The target is a LytTR family transcriptional regulator from Arachidicoccus sp. B3-10.

Target sequence: MEKIYFSEIRVLKAAENYVTLILEDRQLFGHITMQQILSQLLADDFIQTHKSFIVSIKDIEYVNTNSIGIKNMEIPIGKTFKTALKDKLRKKK

Starting binder: MNNVLYINGIGDGINSGEELLSFVREVIKDREEYGLVPADSLEKVLESLKEIARRFADAPESEKQLIRQAISEFEDLVRRKREQEQ

This is the structural model for those sequences.
């Protein structure tokens, strides 16, 4: 079992049998479900953009109609997530 | 909740060459579909997979062949991602 600080996490991508954690300086693969991830994350620091993606709000550089830019990555925005995403990003920390 | 995510490492669930190959193929399918991670980052993941693979150094040749296949397939993924970045 590994302990990962929320401040290290930029992007979480869930697959059927694993999660990819994209951290500031490395990547990890982990055996955890999206439901378990959502039960542990602080809602104020992260936002789900897609059924398979959660991103760190502090690392968002720009927002397009269908994607979010984080460093050199384009993260998709799922259709059903657009309204909640816009509402959350409109609120300041 | 204490600002920490607890996660089991993927190596904890890999006990055979078949399991390693299955894991690699799931990653390949996901990465080809979404294409989110740059080749340099995938190379770091490849290093981790090679470390997991070393646990099988004393395994039978048939097991070692599955391990080599899994590593080779991930290396191909890294190569394809580098070509896309050109």
């Amino acid at each position: 079992m590994e302990k990962i600080y929320f401040s290290e996490i930029r992007v979480l991508k869930a697959a059927e049998n694993y999660v990819t954690l994209i951290l500031e300086d490395r990547q990890l693969f982990g055996h955890i479900t999206m439901q378990q991830i959502l039960s542990q994350l602080l809602a104020d620091d992260f936002i789900q953009t897609h059924k398979s993606f959660i991103v760190s709000i502090k690392d968002i550089e720009y927002v397009n109609t269908n994607s979010i830019g984080i460093k050199n990555m384009e993260i998709p925005i799922g259709k059903t997530f657009k309204t909640a995403l816009k509402d959350k990003l409109r609120k300041k920390k | 909740m204490n600002n920490v995510l607890y996660i089991n490492g993927i190596g904890d669930g890999i006990n055979s060459g078949e399991e390693l190959l299955s894991f690699v193929r799931e990653v390949i399918k996901d990465r080809e579909e979404y294409g989110l991670v740059p080749a340099d980052s995938l190379e770091k993941v490849l290093e981790s997979l090679k470390e997991i693979a070393r646990r099988f150094a004393d395994a039978p040749e048939s097991e070692k062949q599955l391990i080599r296949q899994a590593i080779s397939e991930f290396e191909d993924l890294v190569r394809r991602k580098r070509e896309q970045e050109q």

Every structure and every verdict on binding below comes from computation, and none from experiment.

## Step 1: L5F/D30V

The binder swaps L5F/D30V rank worse than the parent, the best design so far, which here is the starting sequence. They put an aromatic ring on the binder's strand and remove an acid from its first helix. Neither design has a reliable pose on the target, so contacts cannot explain the loss.

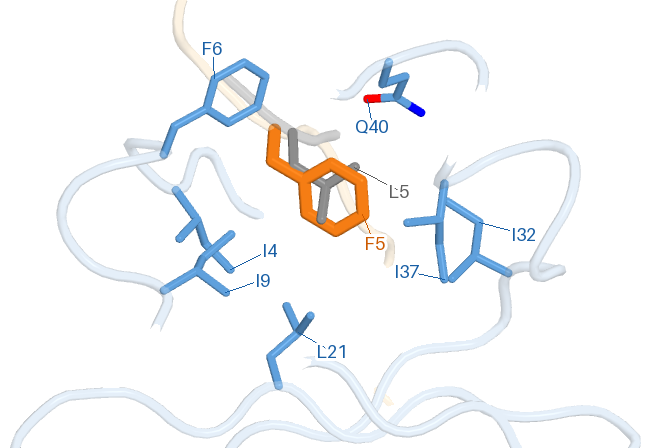
Binder swap L5F, with the old side chain in gray, the new one in orange and target residues including I4, F6, I37 and Q40 in blue. Only one of the repeated predictions is pictured each time, with dashes for its possible hydrogen bonds; the text counts only contacts that most of the models share.

## Step 2: L5I/E26D/S41A

L5I/E26D/S41A is computed to be unfavorable. The binder gains a β-branched side chain on its strand, shortens an acid in the first helix and loses a hydroxyl in the second. Its placement remains uncertain, and the effects of the swaps cannot be separated.

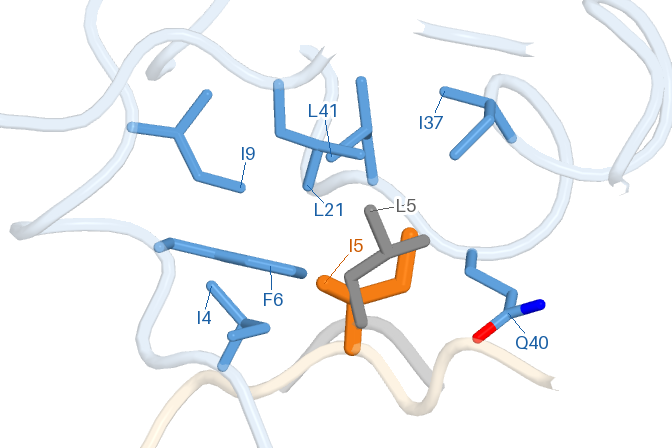
Binder swap L5I with target residues I4, F6, I37 and Q40.

## Step 3: L5F

With L5F alone, the binder is predicted to bind more weakly, so this swap carries a cost even without D30V. The rigid ring may fit this strand position less well than leucine, though there is no dependable pose to check that against.

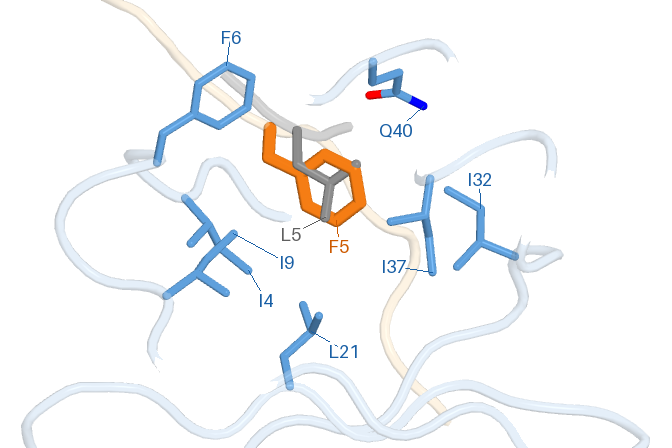
Binder swap L5F among target residues I4, F6, L21 and I32.

## Step 4: L5R

L5R ranks worse than the parent. A long, positively charged side chain replaces a hydrophobic one on the binder's strand. The binding mode is unresolved, but together with L5F the result suggests that this position prefers a moderately sized aliphatic residue.

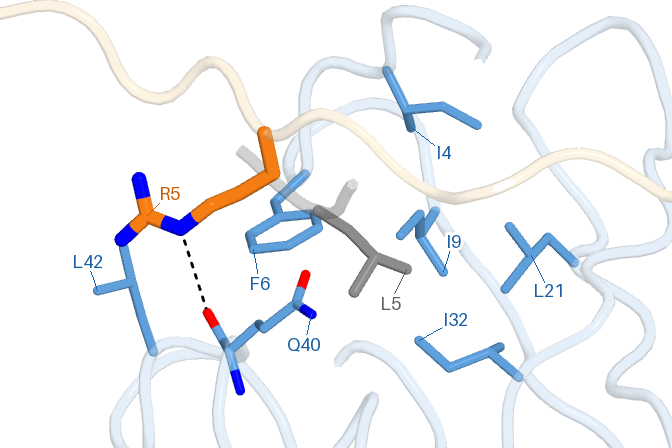
Binder swap L5R with target residues I4, F6, I32 and Q40.

## Step 5: N3Q/L5I

N3Q/L5I ranks about level with the parent and is not kept. It does, however, adopt a well-defined pose. Binder Q3, in the loop before the strand, makes a backbone hydrogen bond with target F6 and lies against target F6 and L42. Binder I5 pairs its backbone with target I4 and nestles among target I4, F6, I32, I37 and Q40. These largely nonpolar surroundings could explain why arginine fares poorly there.

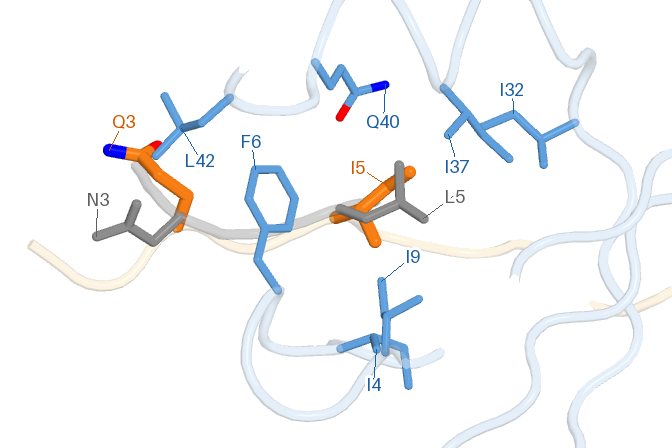
Binder swaps N3Q/L5I with target residues I4, F6, I37, Q40 and L42.

## Step 6: E26R/Y34N

Weaker binding is predicted for E26R/Y34N. Both swaps lie in the binder's first helix, where one reverses a charge and the other trades an aromatic ring for a small amide. Either could be responsible, and the modelled complex is too uncertain to show which.

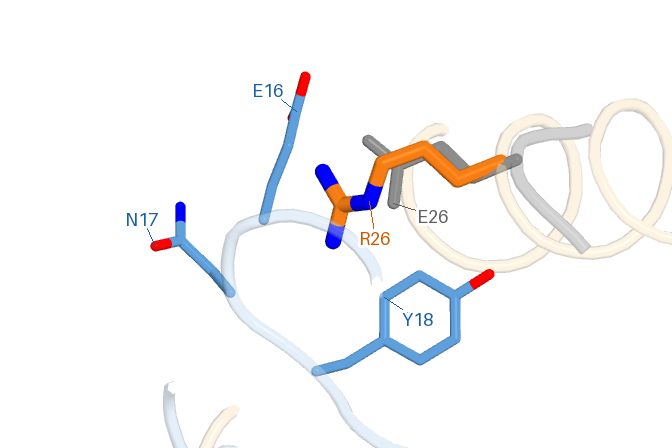
Binder swap E26R near target residues E16, N17 and Y18.

## Step 7: V4M/E26Y/V37A

V4M/E26Y/V37A is computed to be roughly neutral, and the parent stays. The swaps lengthen a side chain on the binder's strand, replace a first-helix acid with an aromatic and trim a loop residue. No reliable pose emerges, and the level result could hide opposing effects.

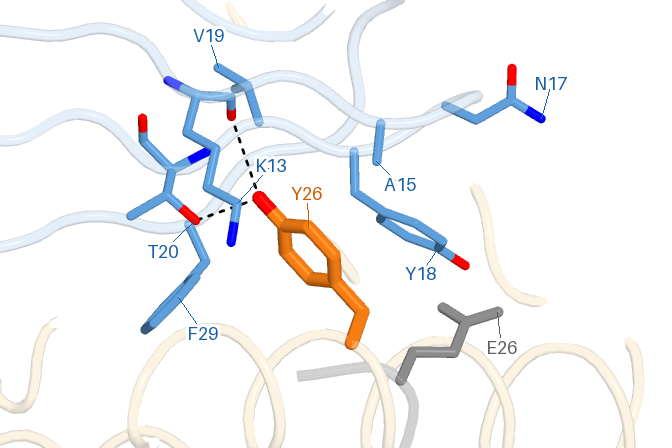
Binder swap E26Y with target residues K13, A15, Y18 and F29.

## Step 8: I7T

I7T is predicted to bind more weakly. Threonine keeps the β-branching of this binder strand residue but is smaller and carries a hydroxyl. Lost hydrophobic character is a plausible cause, although there are no trustworthy contacts to confirm it.

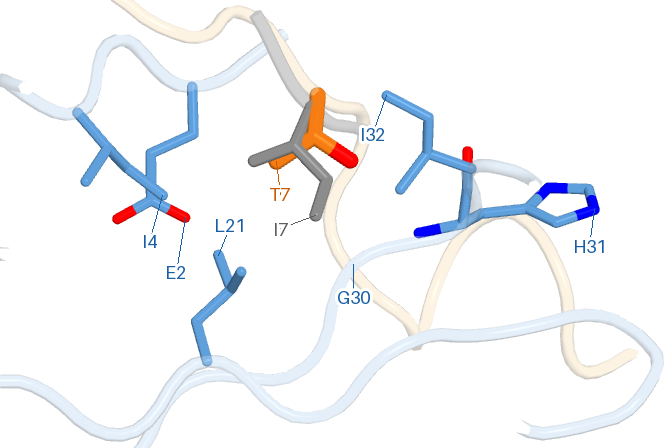
Binder swap I7T among target residues E2, I4, L21 and G30.

## Step 9: L36E

The swap L36E is computed to be unfavorable. It replaces a hydrophobic side chain with a carboxylate in the loop after the binder's first helix. The position may need to stay nonpolar, but neither version settles convincingly on the target.

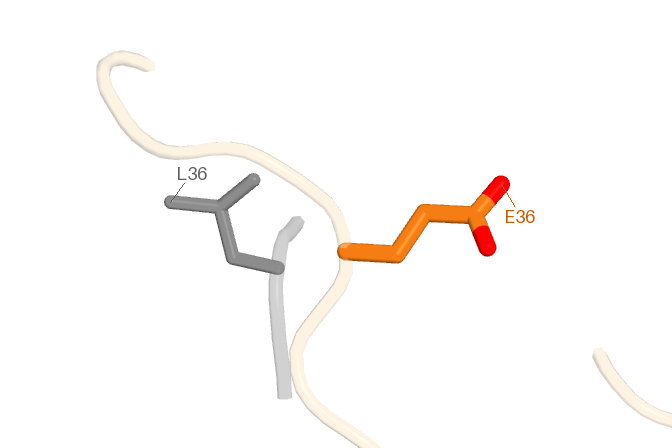
Binder swap L36E, with the old binder laid onto the new pose and no target residue close enough to be drawn.

## Step 10: I7P/N8L/S41L

I7P/N8L/S41L ranks worse. Proline removes a backbone NH from the binder's strand, while leucines replace polar residues in the following loop and the second helix. Proline commonly disrupts strand pairing, but with the swaps combined and the pose undetermined, that is only one possible cause.

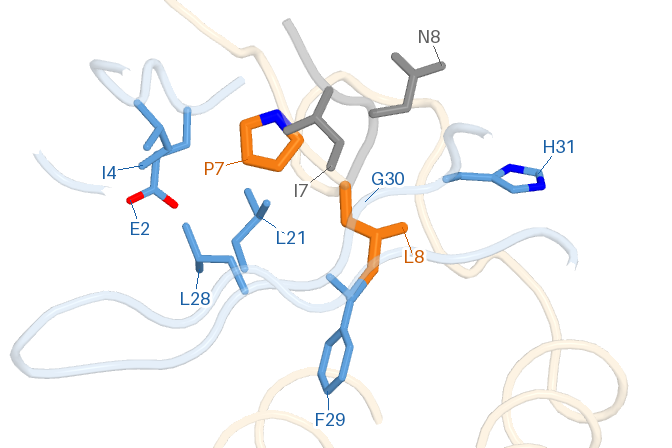
Binder swaps I7P/N8L with target residues E2, L21, G30 and H31.

## Step 11: N3M/V4N/L36M

N3M/V4N/L36M is predicted to bind more weakly, leaving the starting sequence as the parent. Methionines enter two binder loops, and a strand valine becomes asparagine, which generally suits strands less well. No firm contacts are available to account for the drop.

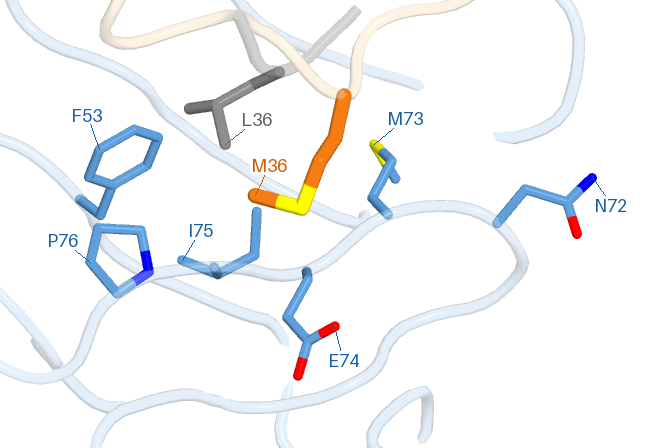
Binder swap L36M with target residues F53, M73, I75 and P76.

## Step 12: I7L/R31N

I7L/R31N ranks better and becomes the parent. The binder now has a well-defined pose, in which L7 on its strand makes a backbone hydrogen bond with target E2 and rests against target L21, G30 and I32, a nonpolar patch suited to an aliphatic side chain.

Binder N31, in the first helix, has no consistent contact with the target. That makes L7 the more obvious contributor, but neither swap is tested alone, and removing the arginine could matter indirectly.

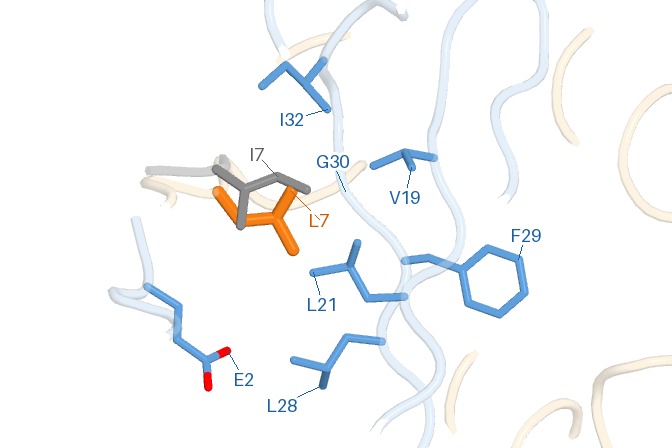
Binder swap I7L with target residues E2, L21, G30 and I32.

## Step 13: L7V

L7V is predicted to bind far more tightly and is carried forward. Binder V7 keeps the same partners as leucine: the backbone bond to target E2 and the packing against target L21, G30 and I32. The differences appear elsewhere. Binder E26 gains a hydrogen bond to target Y18 involving the backbone, and binder L42 meets target F29. Meanwhile, binder L5 loses target L21 and binder Y34 loses target P76.

The local contacts do not explain so large a gain. One reading is that the smaller valine lets the whole binder seat better while keeping the site nonpolar. β-branching alone is not enough, since isoleucine and threonine share it.

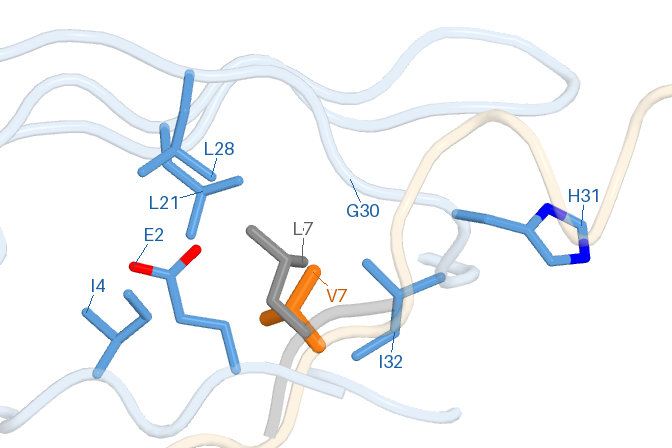
Binder swap L7V among target residues E2, I4, L21, G30 and I32.

## Step 14: V4Y/L5I/N8P

V4Y/L5I/N8P is computed to be favorable, and all three swaps pass into the parent. On the binder's strand, Y4 lies against target K3 and Y5 as valine does, but offers a broader surface. Binder I5 retains the backbone bond to target I4 and contact with target F6 and Q40, exchanging target I9 and I32 for I37.

In the following loop, binder P8 preserves the backbone bond to target H31 and adds packing against target M1 and H31. Its ring may also steady the loop. Elsewhere, backbone hydrogen bonds from binder Y6 to target Q40 and from binder E26 to target Y18 disappear, as does the contact of binder V7 with target I32. No single swap can take the credit, and L5I also appears in a losing and a neutral combination.

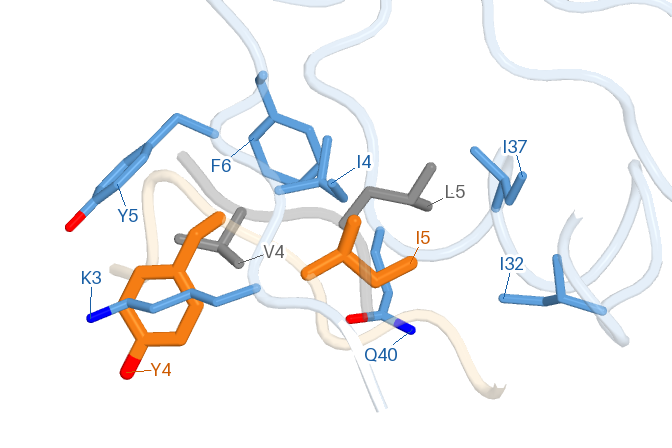
Binder swaps V4Y/L5I with target residues K3, I4, Y5, F6 and I37.

## Step 15: V27L

V27L ranks far worse and is dropped. This residue in the binder's first helix touches target Y18 and F29 as either valine or leucine. However, binder F23 and L42 both lose target F29, and binder Y6 loses target M1, while binder L36 picks up target I75. The longer side chain probably acts as a wedge, holding the surrounding binder residues away from target F29.

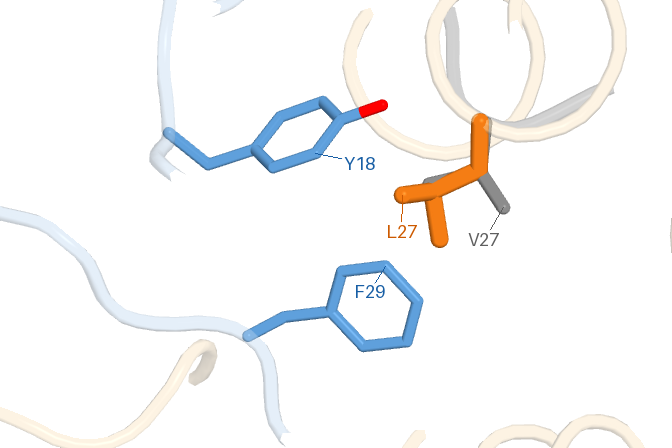
Binder swap V27L with target residues Y18 and F29.

## Step 16: I5S

With I5S, predicted binding is weaker, so isoleucine stays. Binder S5 maintains the strand's backbone bond to target I4, still touches target F6 and forms a hydrogen bond to target Q40. It gives up packing against target I37 and Q40, and binder V7 loses target G30. The new polar bond apparently cannot repay the lost hydrophobic burial.

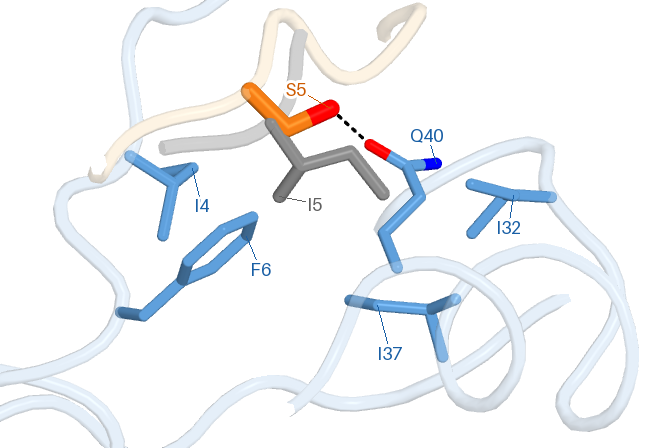
Binder swap I5S among target residues I4, F6, I37 and Q40.

## Step 17: V37I

V37I is computed to be unfavorable and is not kept. In the loop between the binder's first two helices, valine rests on target F29, whereas isoleucine contacts target T20 and Q27 instead. Binder M1 gains target L42, and binder E26 gains a hydrogen bond to the backbone of target N17. These additions seem to be worth less than the original fit against the aromatic ring.

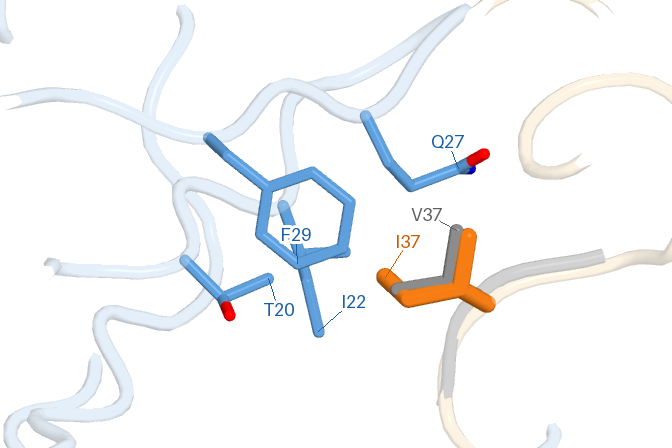
Binder swap V37I with target residues T20, I22, Q27 and F29.

## Step 18: V7K/L36V/P38G

V7K/L36V/P38G is predicted to bind far more weakly, and the parent stands. In the parent, binder V7 pairs with target E2 and sits against target I4, L21 and G30. Binder L36 covers target F53 and M73, and binder P38 leans on target Q27.

The variant can no longer be placed reliably. Lysine would bring a charge into a nonpolar site, valine shortens the loop's hydrophobic reach, and glycine makes that loop more flexible. Any of these could contribute.

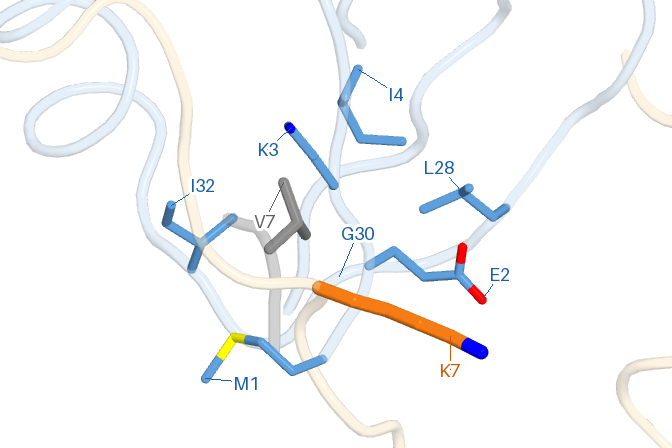
Binder swap V7K, with the variant laid onto the parent's pose beside target residues E2, I4, G30 and I32.

## The resulting design

The best design overall is the one from step 14, which carries V4Y/L5I/I7V/N8P/R31N. It ranks far better than the start, and its interface is predicted with confidence.

Final binder: MNNYIYVPGIGDGINSGEELLSFVREVIKDNEEYGLVPADSLEKVLESLKEIARRFADAPESEKQLIRQAISEFEDLVRRKREQEQ

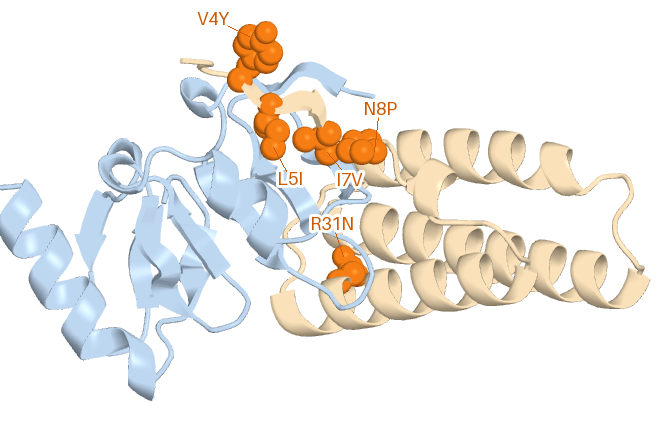
The whole final complex, with the target in pale blue, the binder in pale orange and side chains that differ from the start as orange spheres.

## What this target wants

The predictions favor a binder strand that pairs with the target's N-terminal strand. Binder N3, I5 and V7 make backbone bonds to target F6, I4 and E2, respectively, and binder P8 adds one to target H31. Binder position 7 does best with small, nonpolar valine, and position 5 suits isoleucine or leucine. Binder Y4 and P8 are supported only as a set with I5.

They also favor a close hydrophobic fit around target F29, supplied by binder I10, F23, V27, V37, L42 and V45, with binder F23 and V27 also meeting target Y18. Valine is preferred at binder positions 27 and 37, where even one added carbon is computed to be unfavorable.

Beside this cluster, binder Y34 contacts target K13, F53 and P76, and binder L36 covers target F53 and M73, which argues for keeping an aromatic and an aliphatic residue there. Binder D30 forms a salt bridge with target K13 and a hydrogen bond to target Y18, and binder S41 bonds to target Q27. Binder E26 bonds to the backbone of target E16 despite the nearby like charge. Binder positions 26, 30, 34 and 41 are changed only in combinations, so their individual value is less certain.

The predictions argue against phenylalanine, arginine or serine at binder position 5, threonine at position 7, an acid at position 36 and extra bulk at positions 27 and 37. Proline and lysine at binder position 7 are also best avoided, though each appears only alongside other swaps.